# Fitting a helical minibinder to an anti-sigma factor antagonist

A surface that mixes oily and charged groups asks two things of a binder: it must cover the nonpolar side chains, and it must replace the hydrogen bonds that polar groups give up when water leaves. The site considered here, on an anti-sigma factor antagonist from a Leptospiraceae bacterium, poses both problems, with methionine and leucine on its strands close to arginines and polar loops.

Target sequence: MNQNIIPYFLDNDHGILRSNSSNVELMALVEEQESGLKIRFHGSLGLENHRELRRVLEDVLARTSRNQILVDLSRVTSISSSGFGALVDFRHRLQGSQRSLRLCNLSADCRQVLHLLNLNTIFDIC

Starting binder, 70 residues: PSAEEAAERLLIIVDRMMDRGATEEELREEYRRYLRELRERGELSPEAERFLRRVIELVIKVLRKLEAQQ

Computed backbone of the complex, before any changes:
């Protein structure tokens, strides 16, 4: 069963996961803001969709010149090590071009996983 | 609008409703209202209806899980 993550990365546009299946596990809204680019994910970030997550993040890297990227996790119910791995890779690639990443609105459960993985010291959290 | 455009618009609307504290019932009512609007305008393709259903189903699933984590 295919899962799609299909973001539109235009000024004030939002991405929608496209799929030929009835099972949609991840959607993203990408919004240009005055302070930078905001990505709000809906769903879970894990092994089942890490390829789609990485594709969304790659599309963002290719389409935006904004220096400040905010990932809003308020609509994310869980993040596995593979989900955090994708975010670590995204952070590393942004650092290579002097761009910053902030992770915001982690649920208590997701923050606990972040700490168990010892990632609390490398992400800028809000 | 294309099916993708319709689904994107619904997601934007329901996401904003969630920011304002909307209940599951209020989200479902907005979904039904939007479907009626598109149907009355002759703009509800089967593909659009499928995408809209996927959007609201994921949004409700997320809302329920977040509430259960409290």
């Amino acid at each position: 069963m295919n899962q799609n993550i299909i973001p539109y990365f235009l000024d004030n546009d939002h991405g929608i996961l496209r799929s030929n299946s009835s099972n949609v596990e991840l959607m993203a809204l990408v919004e240009e803001q005055e302070s930078g680019l905001k990505i709000r994910f809906h769903g879970s970030l894990g092994l089942e969709n890490h390829r789609e997550l990485r594709r969304v993040l790659e599309d963002v890297l290719a389409r935006t010149s904004r220096n400040q990227i905010l990932v809003d996790l308020s609509r994310v119910t869980s993040i596995s090590s593979s989900g955090f791995g994708a975010l670590v890779d995204f952070r590393h690639r942004l650092q290579g071009s002097q761009r910053s990443l902030r992770l915001c609105n982690l649920s208590a459960d997701c923050r606990q996983v972040l700490h168990l993985l010892n990632l609390n010291t490398i992400f800028d959290i809000c | 609008p294309s099916a993708e455009e319709a689904a994107e618009r619904l997601l934007i609307i329901v996401d904003r409703m969630m920011d304002r504290g909307a209940t599951e019932e209020e989200l479902r009512e907005e979904y039904r209202r939007y479907l009626r609007e598109l149907r009355e305008r002759g703009e509800l393709s089967p593909e659009a209806e499928r995408f809209l259903r996927r959007v609201i189903e994921l949004v409700i699933k997320v809302l329920r899980k977040l509430e259960a984590q409290q």

The binder meets the site with helices 1 and 3. Every structure and every effect on binding described here is computed rather than measured. All edits are to the binder, and each trial is made on, and compared with, the best design so far.

## Trial 1

Ala7Met changes a helix 1 residue with no steady target contact, and Val62Asp replaces a helix 3 valine lying against target Arg75. Predicted affinity decreases sharply. The complex cannot be modelled reliably, so the cause is uncertain, but a nearby arginine evidently does not guarantee a benefit from aspartate.

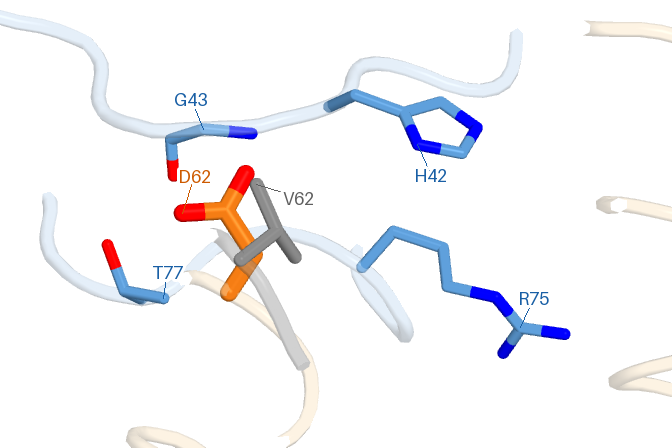
Val62Asp near target His42, Arg75 and Thr77, with the old side chain gray, the new one orange and target residues blue. Each close-up shows one of several predicted models, with close polar atoms joined by dashes; the description keeps to bonds found in a majority of the models.

## Trial 2

Phe51Val, Glu57Lys and Val62Ala all fall in helix 3. Phe51 touches target Arg18 and Val62 touches target Arg75, while Glu57 has no regular partner. The variant is predicted to bind much worse. Again no dependable arrangement emerges; shrinking two nonpolar contact residues may remove too much surface.

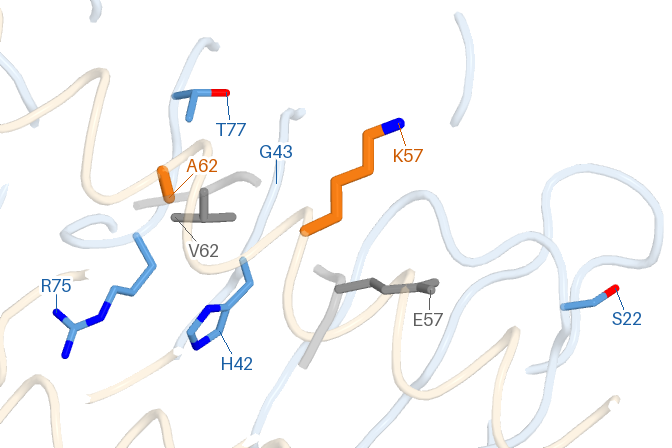
Val62Ala and Glu57Lys with target Ser22, His42, Arg75 and Thr77.

## Trial 3

Glu4Asn, Glu57Phe and Val59Tyr replace residues that are scarcely engaged: Glu4 grazes target Arg18, Val59 grazes target Met27, and Glu57 is free. The result is a poorer predicted binder. Asn4 rests on Arg18, Tyr59 meets Met27 and hydrogen-bonds to target His42, and Phe57 finds no partner. Despite added contacts with target Phe9, binder Asp15 stops packing against His42, perhaps crowded by the tyrosine.

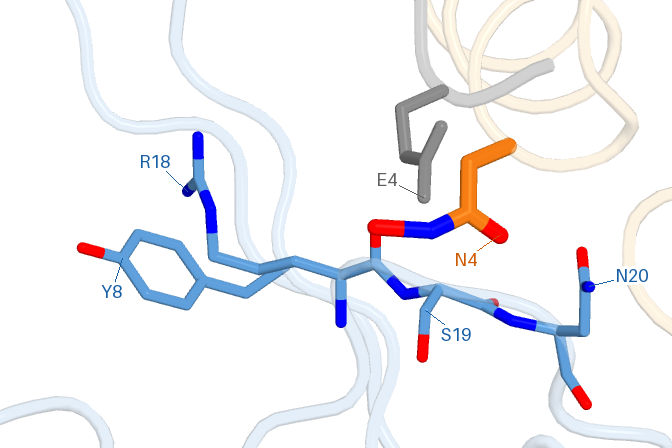
Glu4Asn with target Tyr8, Arg18, Ser19 and Asn20.

## Trial 4

Ala3Val and Glu4Met lie early in helix 1, where Ala3 has no steady contact and Glu4 only brushes target Arg18. Predicted affinity increases, and both edits are carried forward. Val3 remains unengaged, but Met4 lies against target Phe9. Binder Leu11 and Phe51 also reach that ring, and Phe51 adds target Val24. A nonpolar cluster around Phe9 plausibly explains the gain, though neither edit is tested alone.

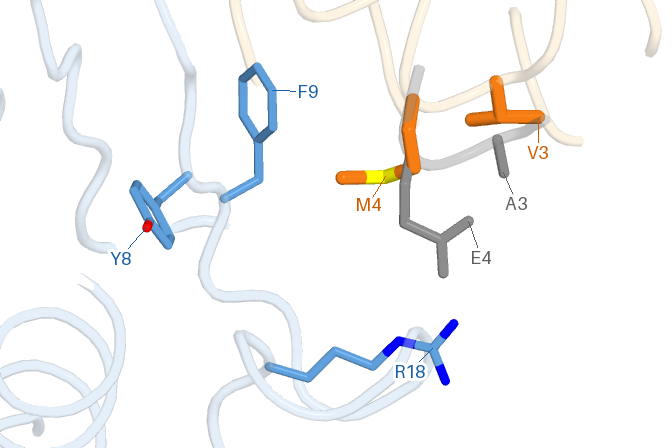
Glu4Met and Ala3Val with target Tyr8, Phe9 and Arg18.

## Trial 5

Phe51Tyr alters a ring now touching target Phe9, Asp11, His14 and Val24; Leu66Phe enlarges a residue beside target Thr77. This is a much poorer predicted binder. Phe66 spreads across target Ser74 to Thr77, but Tyr51 loses steady contact and binder Gln69 loses its hydrogen bond to the Thr77 backbone. These losses seem to outweigh the wider coverage.

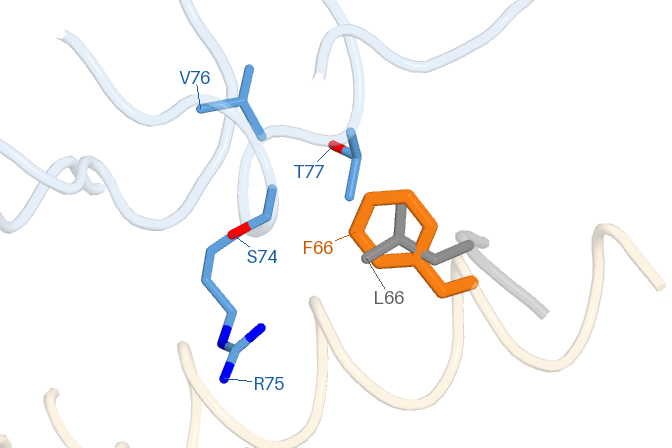
Leu66Phe with target Ser74, Arg75, Val76 and Thr77.

## Trial 6

Phe51Tyr returns with Glu8Asp and Leu66Met. Phe51 has the same four neighbours, Glu8 in helix 1 touches target Pro7, and Leu66 touches target Thr77. The design is predicted to bind worse. Asp8 keeps Pro7, Met66 shifts to target Arg75, and Tyr51 trades its packing for a hydrogen bond to target Asp11. Binder Leu58 also loses target Val24 and Leu26, suggesting that one polar bond cannot repay the lost packing.

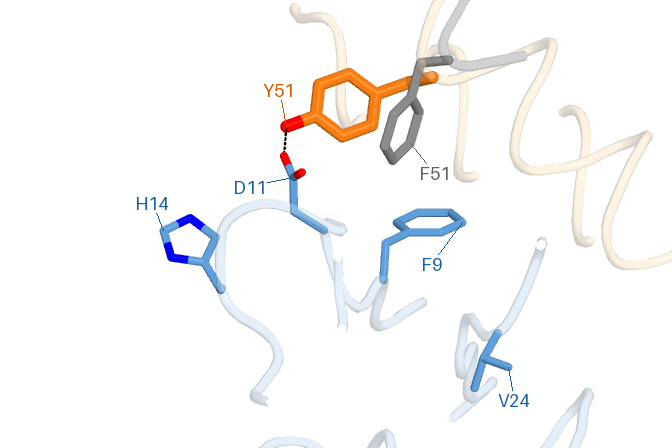
Phe51Tyr with target Phe9, Asp11, His14 and Val24.

## Trial 7

Asp19Trp replaces a helix 1 carboxylate paired with target Arg40 and Arg75. Leu58Met changes the helix 3 residue covering target Val24 to Met27. Predicted affinity decreases greatly. Trp19 hardly reaches either arginine, and Met58 misses target Leu26. Removing two salt bridges is the likelier cause, since an indole cannot balance positive charge.

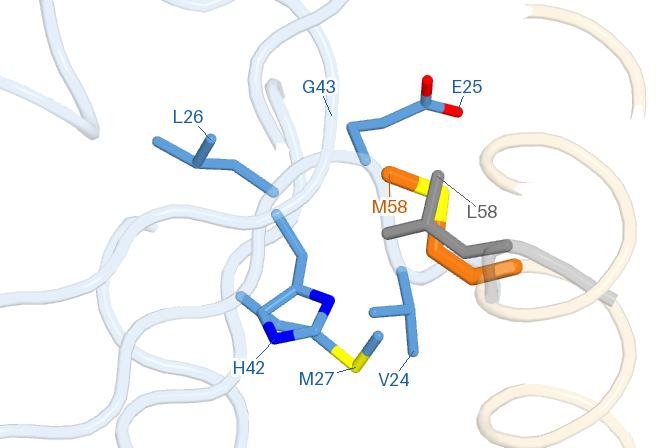
Leu58Met with target Val24, Glu25, Leu26 and Met27.

## Trial 8

Phe51Ser and Val62Thr put hydroxyl groups in place of a ring touching target Phe9, Asp11, His14 and Val24 and a valine touching target Arg75 and Thr77. The variant is predicted to bind far worse. Ser51 makes no lasting contact and Thr62 keeps only Arg75. Both positions probably need their nonpolar surface.

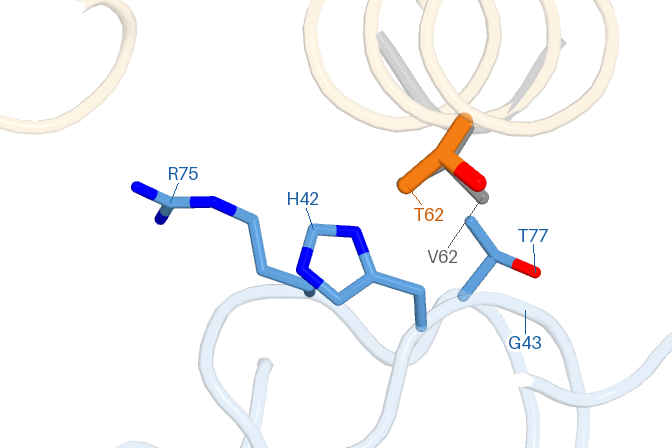
Val62Thr with target His42, Arg75 and Thr77.

## Trial 9

The edits are Phe51Leu, Leu58Val and Gln69Glu. Phe51 sits among target Phe9, Asp11, His14 and Val24, Leu58 spans target Val24 to Met27, and Gln69 bonds to the target Thr77 backbone. A poorer predicted binder results. Leu51 touches only target Ser21, Val58 only Met27, and Glu69 approaches target Asp109. Reduced packing and repulsion between carboxylates could both contribute.

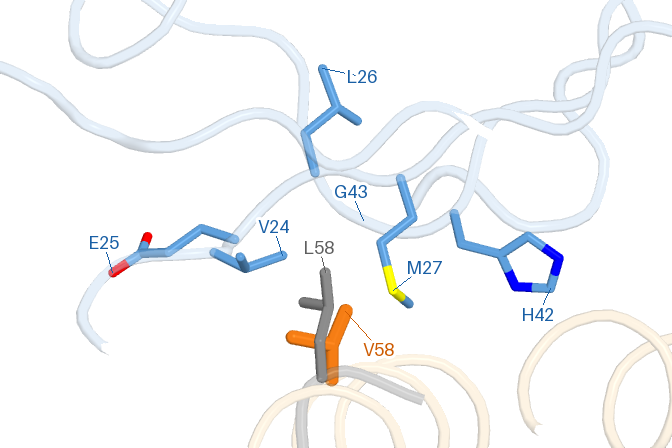
Leu58Val with target Val24, Glu25, Leu26 and Met27.

## Trial 10

This trial combines Leu11Ile, Arg54Ser and Glu57Arg. Leu11 in helix 1 contacts target Phe9, Met27, Leu29 and His42. Arg54 in helix 3 forms a salt bridge with target Asp11, bonds to the target Ser22 backbone and touches target Val24; Glu57 remains unpaired. The design is predicted to bind better, and all three edits are carried forward.

Ile11 exchanges His42 for target Pro7. Ser54 gives up the salt bridge but hydrogen-bonds to the backbone of target Ser22, Asn23 and Val24, while Arg57 bonds to Asn23 and pairs with target Glu25. A short hydroxyl side chain may let the loop settle closer, and the charge reversal suits Glu25, but the contributions cannot be separated.

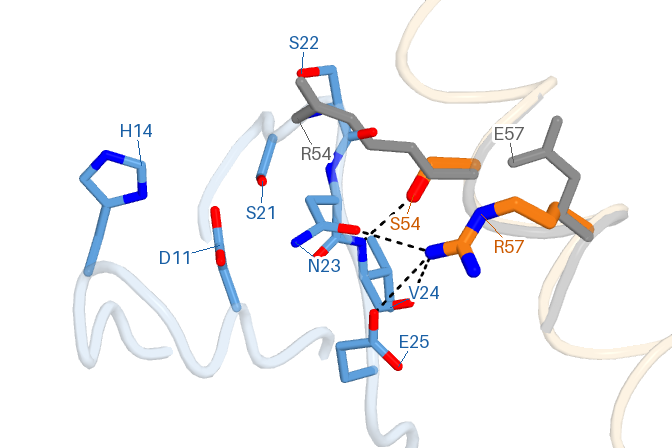
Arg54Ser and Glu57Arg with target Asp11, Ser22, Asn23, Val24 and Glu25.

## Trial 11

Ala6Leu changes an unengaged helix 1 residue, Glu8Leu one touching target Pro7 and Phe9, and Lys65Glu a helix 3 residue against target Thr77. Predicted affinity is essentially unchanged, and the edits are not retained. Leu6 stays free, Leu8 touches target Ile5 and Pro7, and Glu65 hydrogen-bonds to Thr77. Binder Ile11 loses Pro7 and Phe9, so gains and losses may cancel.

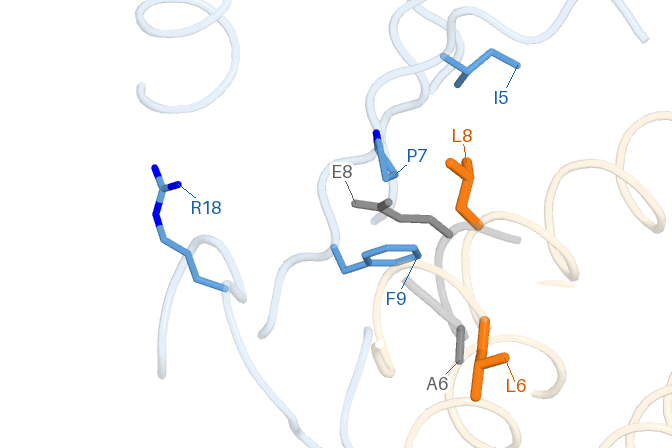
Glu8Leu and Ala6Leu with target Ile5, Pro7, Phe9 and Arg18.

## Trial 12

Asp15Glu, Leu58Phe and Gln69Tyr each enlarge a contact residue. Asp15 in helix 1 pairs with target Arg40 and Arg75, bonds to target His42 and touches target Leu29. Leu58 covers target Val24 to Met27, and Gln69 bonds to the target Thr77 backbone. The variant is a far poorer predicted binder. Glu15 keeps the polar bonds but no longer packs against Arg40 or His42. Phe58 additionally reaches target His42 and Gly43, Tyr69 loses the backbone bond, and binder Arg57 releases target Asn23. The extra bulk may unseat the helices.

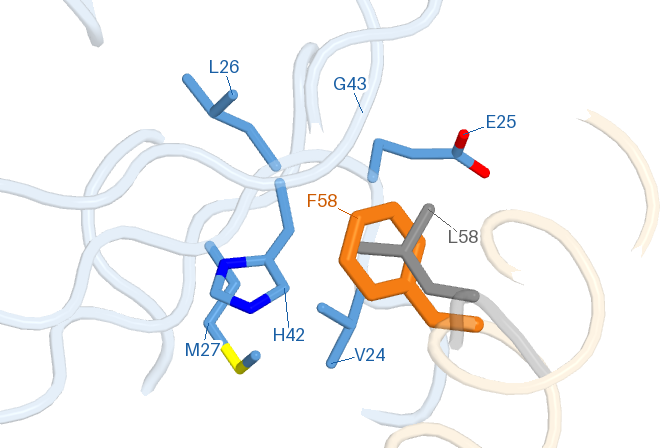
Leu58Phe with target Val24 to Met27, His42 and Gly43.

## Trial 13

Phe51Tyr, Ser54Leu and Leu58Met alter successive turns of helix 3. Phe51 now touches target Phe9, Ser21 and Val24, Ser54 bonds to the target's loop backbone, and Leu58 lies along target Val24 to Met27. Predicted affinity decreases. Tyr51 contacts target Leu17 and Val24, Leu54 only skims the loop, and Met58 contacts Met27 and target His42. Binder Arg57 loses target Asn23. Leucine's side chain cannot hydrogen-bond, which probably weakens the hold on the loop.

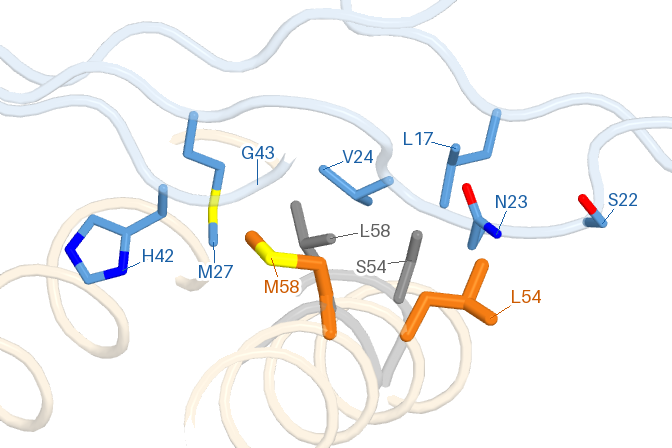
Leu58Met and Ser54Leu with target Ser22, Asn23, Val24, Met27 and His42.

## Trial 14

Glu8Ser, Ser54Gln and Leu58Gln replace residues that meet, respectively, target Pro7 and Phe9, the Ser22 to Val24 backbone, and Val24 to Met27. The design is predicted to bind about as well, and the best design so far stands. Ser8 keeps Pro7, Gln54 bonds to the Ser22 backbone, and Gln58 touches Met27 while bonding to the Glu25 backbone. That new bond may offset lost packing, although the many lost contacts leave this tolerance only partly explained.

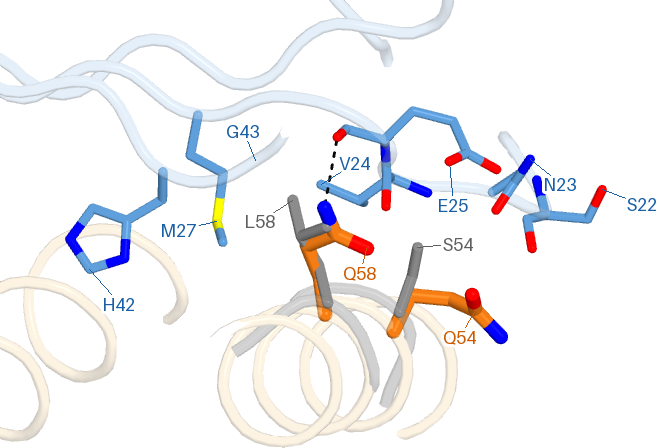
Leu58Gln and Ser54Gln with target Ser22, Val24, Glu25 and Met27.

## Trial 15

Asp15Glu, at the residue joining target Arg40, His42 and Arg75, is combined with Leu58Ala, over target Val24 to Met27, and Lys65Ile, beside target Thr77. Predicted affinity decreases steeply. Glu15 again keeps its polar bonds with less packing, Ile65 keeps Thr77, and Ala58 reaches only Val24. Binder Val55 also leaves Met27, so an uncovered methionine may account for part of the loss.

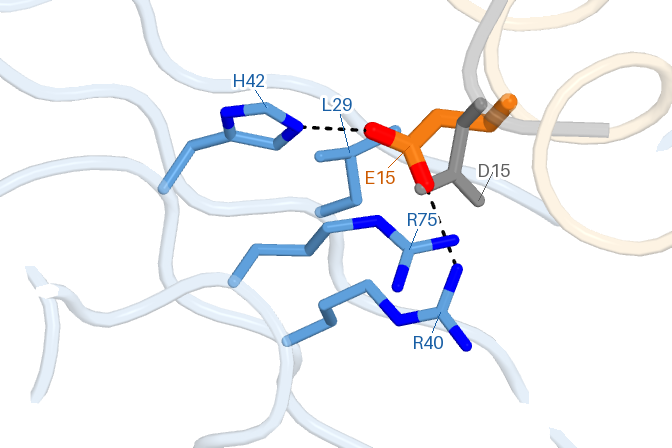
Asp15Glu with target Leu29, Arg40, His42 and Arg75.

## Trial 16

Met4Phe, Ala7Val and Met18Tyr all lie in helix 1. Met4 touches target Phe9 and Arg18, Ala7 touches Phe9, and binder Met18 touches target Arg75. The variant is predicted to bind much worse. Phe4 moves to target Ser19 and Val7 scarcely meets Phe9, while Tyr18 stays on Arg75. The bulkier, stiffer side chains appear to disrupt the cluster around Phe9.

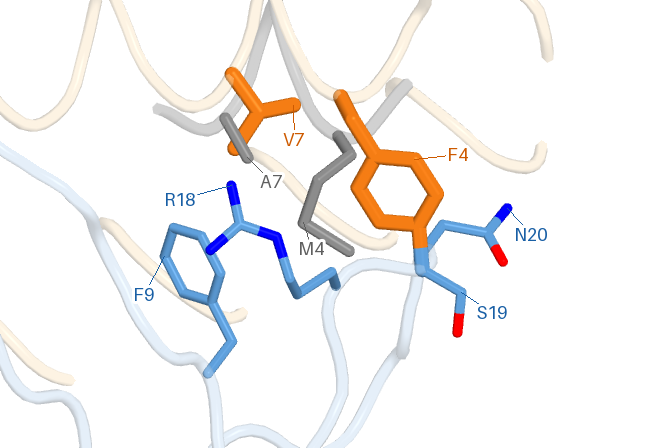
Met4Phe and Ala7Val with target Phe9, Arg18, Ser19 and Asn20.

## What the target asks of a binder

The best design overall comes from trial 10 and carries Ala3Val, Glu4Met, Leu11Ile, Arg54Ser and Glu57Arg. It is predicted to bind far better than the starting design, with a confidently modelled interface.

Final sequence: PSVMEAAERLIIIVDRMMDRGATEEELREEYRRYLRELRERGELSPEAERFLRSVIRLVIKVLRKLEAQQ

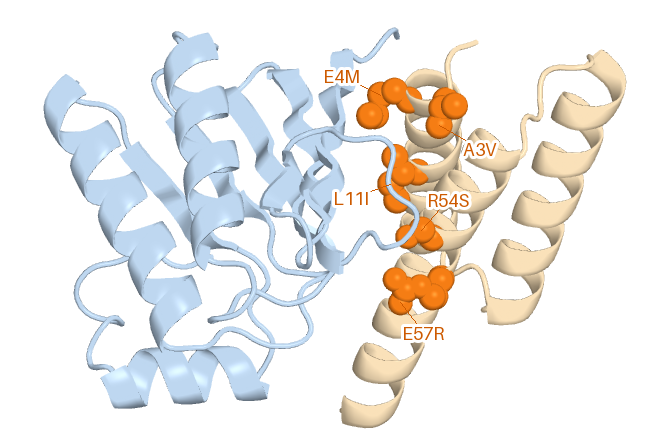
The final complex, with the target pale blue, the binder pale orange and side chains that differ from the start as orange spheres.

Because edits come in groups, preferences at single positions remain inferences. The predictions favor a nonpolar cluster around target Phe9 and Met27, built from binder Met4, Ala7, Ile11, Phe51 and Val55. They favor binder Asp15 and Asp19 opposite target Arg40 and Arg75, a hydrogen-bonding side chain such as serine at position 54 for the loop backbone, and Arg57 beside target Glu25. Position 58 suits leucine, with glutamine tolerated in one combination. Binder Val62, Leu66 and Gln69 hold the edge at target Arg75 and Thr77.

The predictions argue against replacing Phe51 or Val62, shortening residue 58, lengthening Asp15, removing the charge of Asp19, adding bulk at position 7, and placing an acid near target Asp109. Larger side chains that add contacts offer no predicted advantage in these trials when established ones are lost in exchange.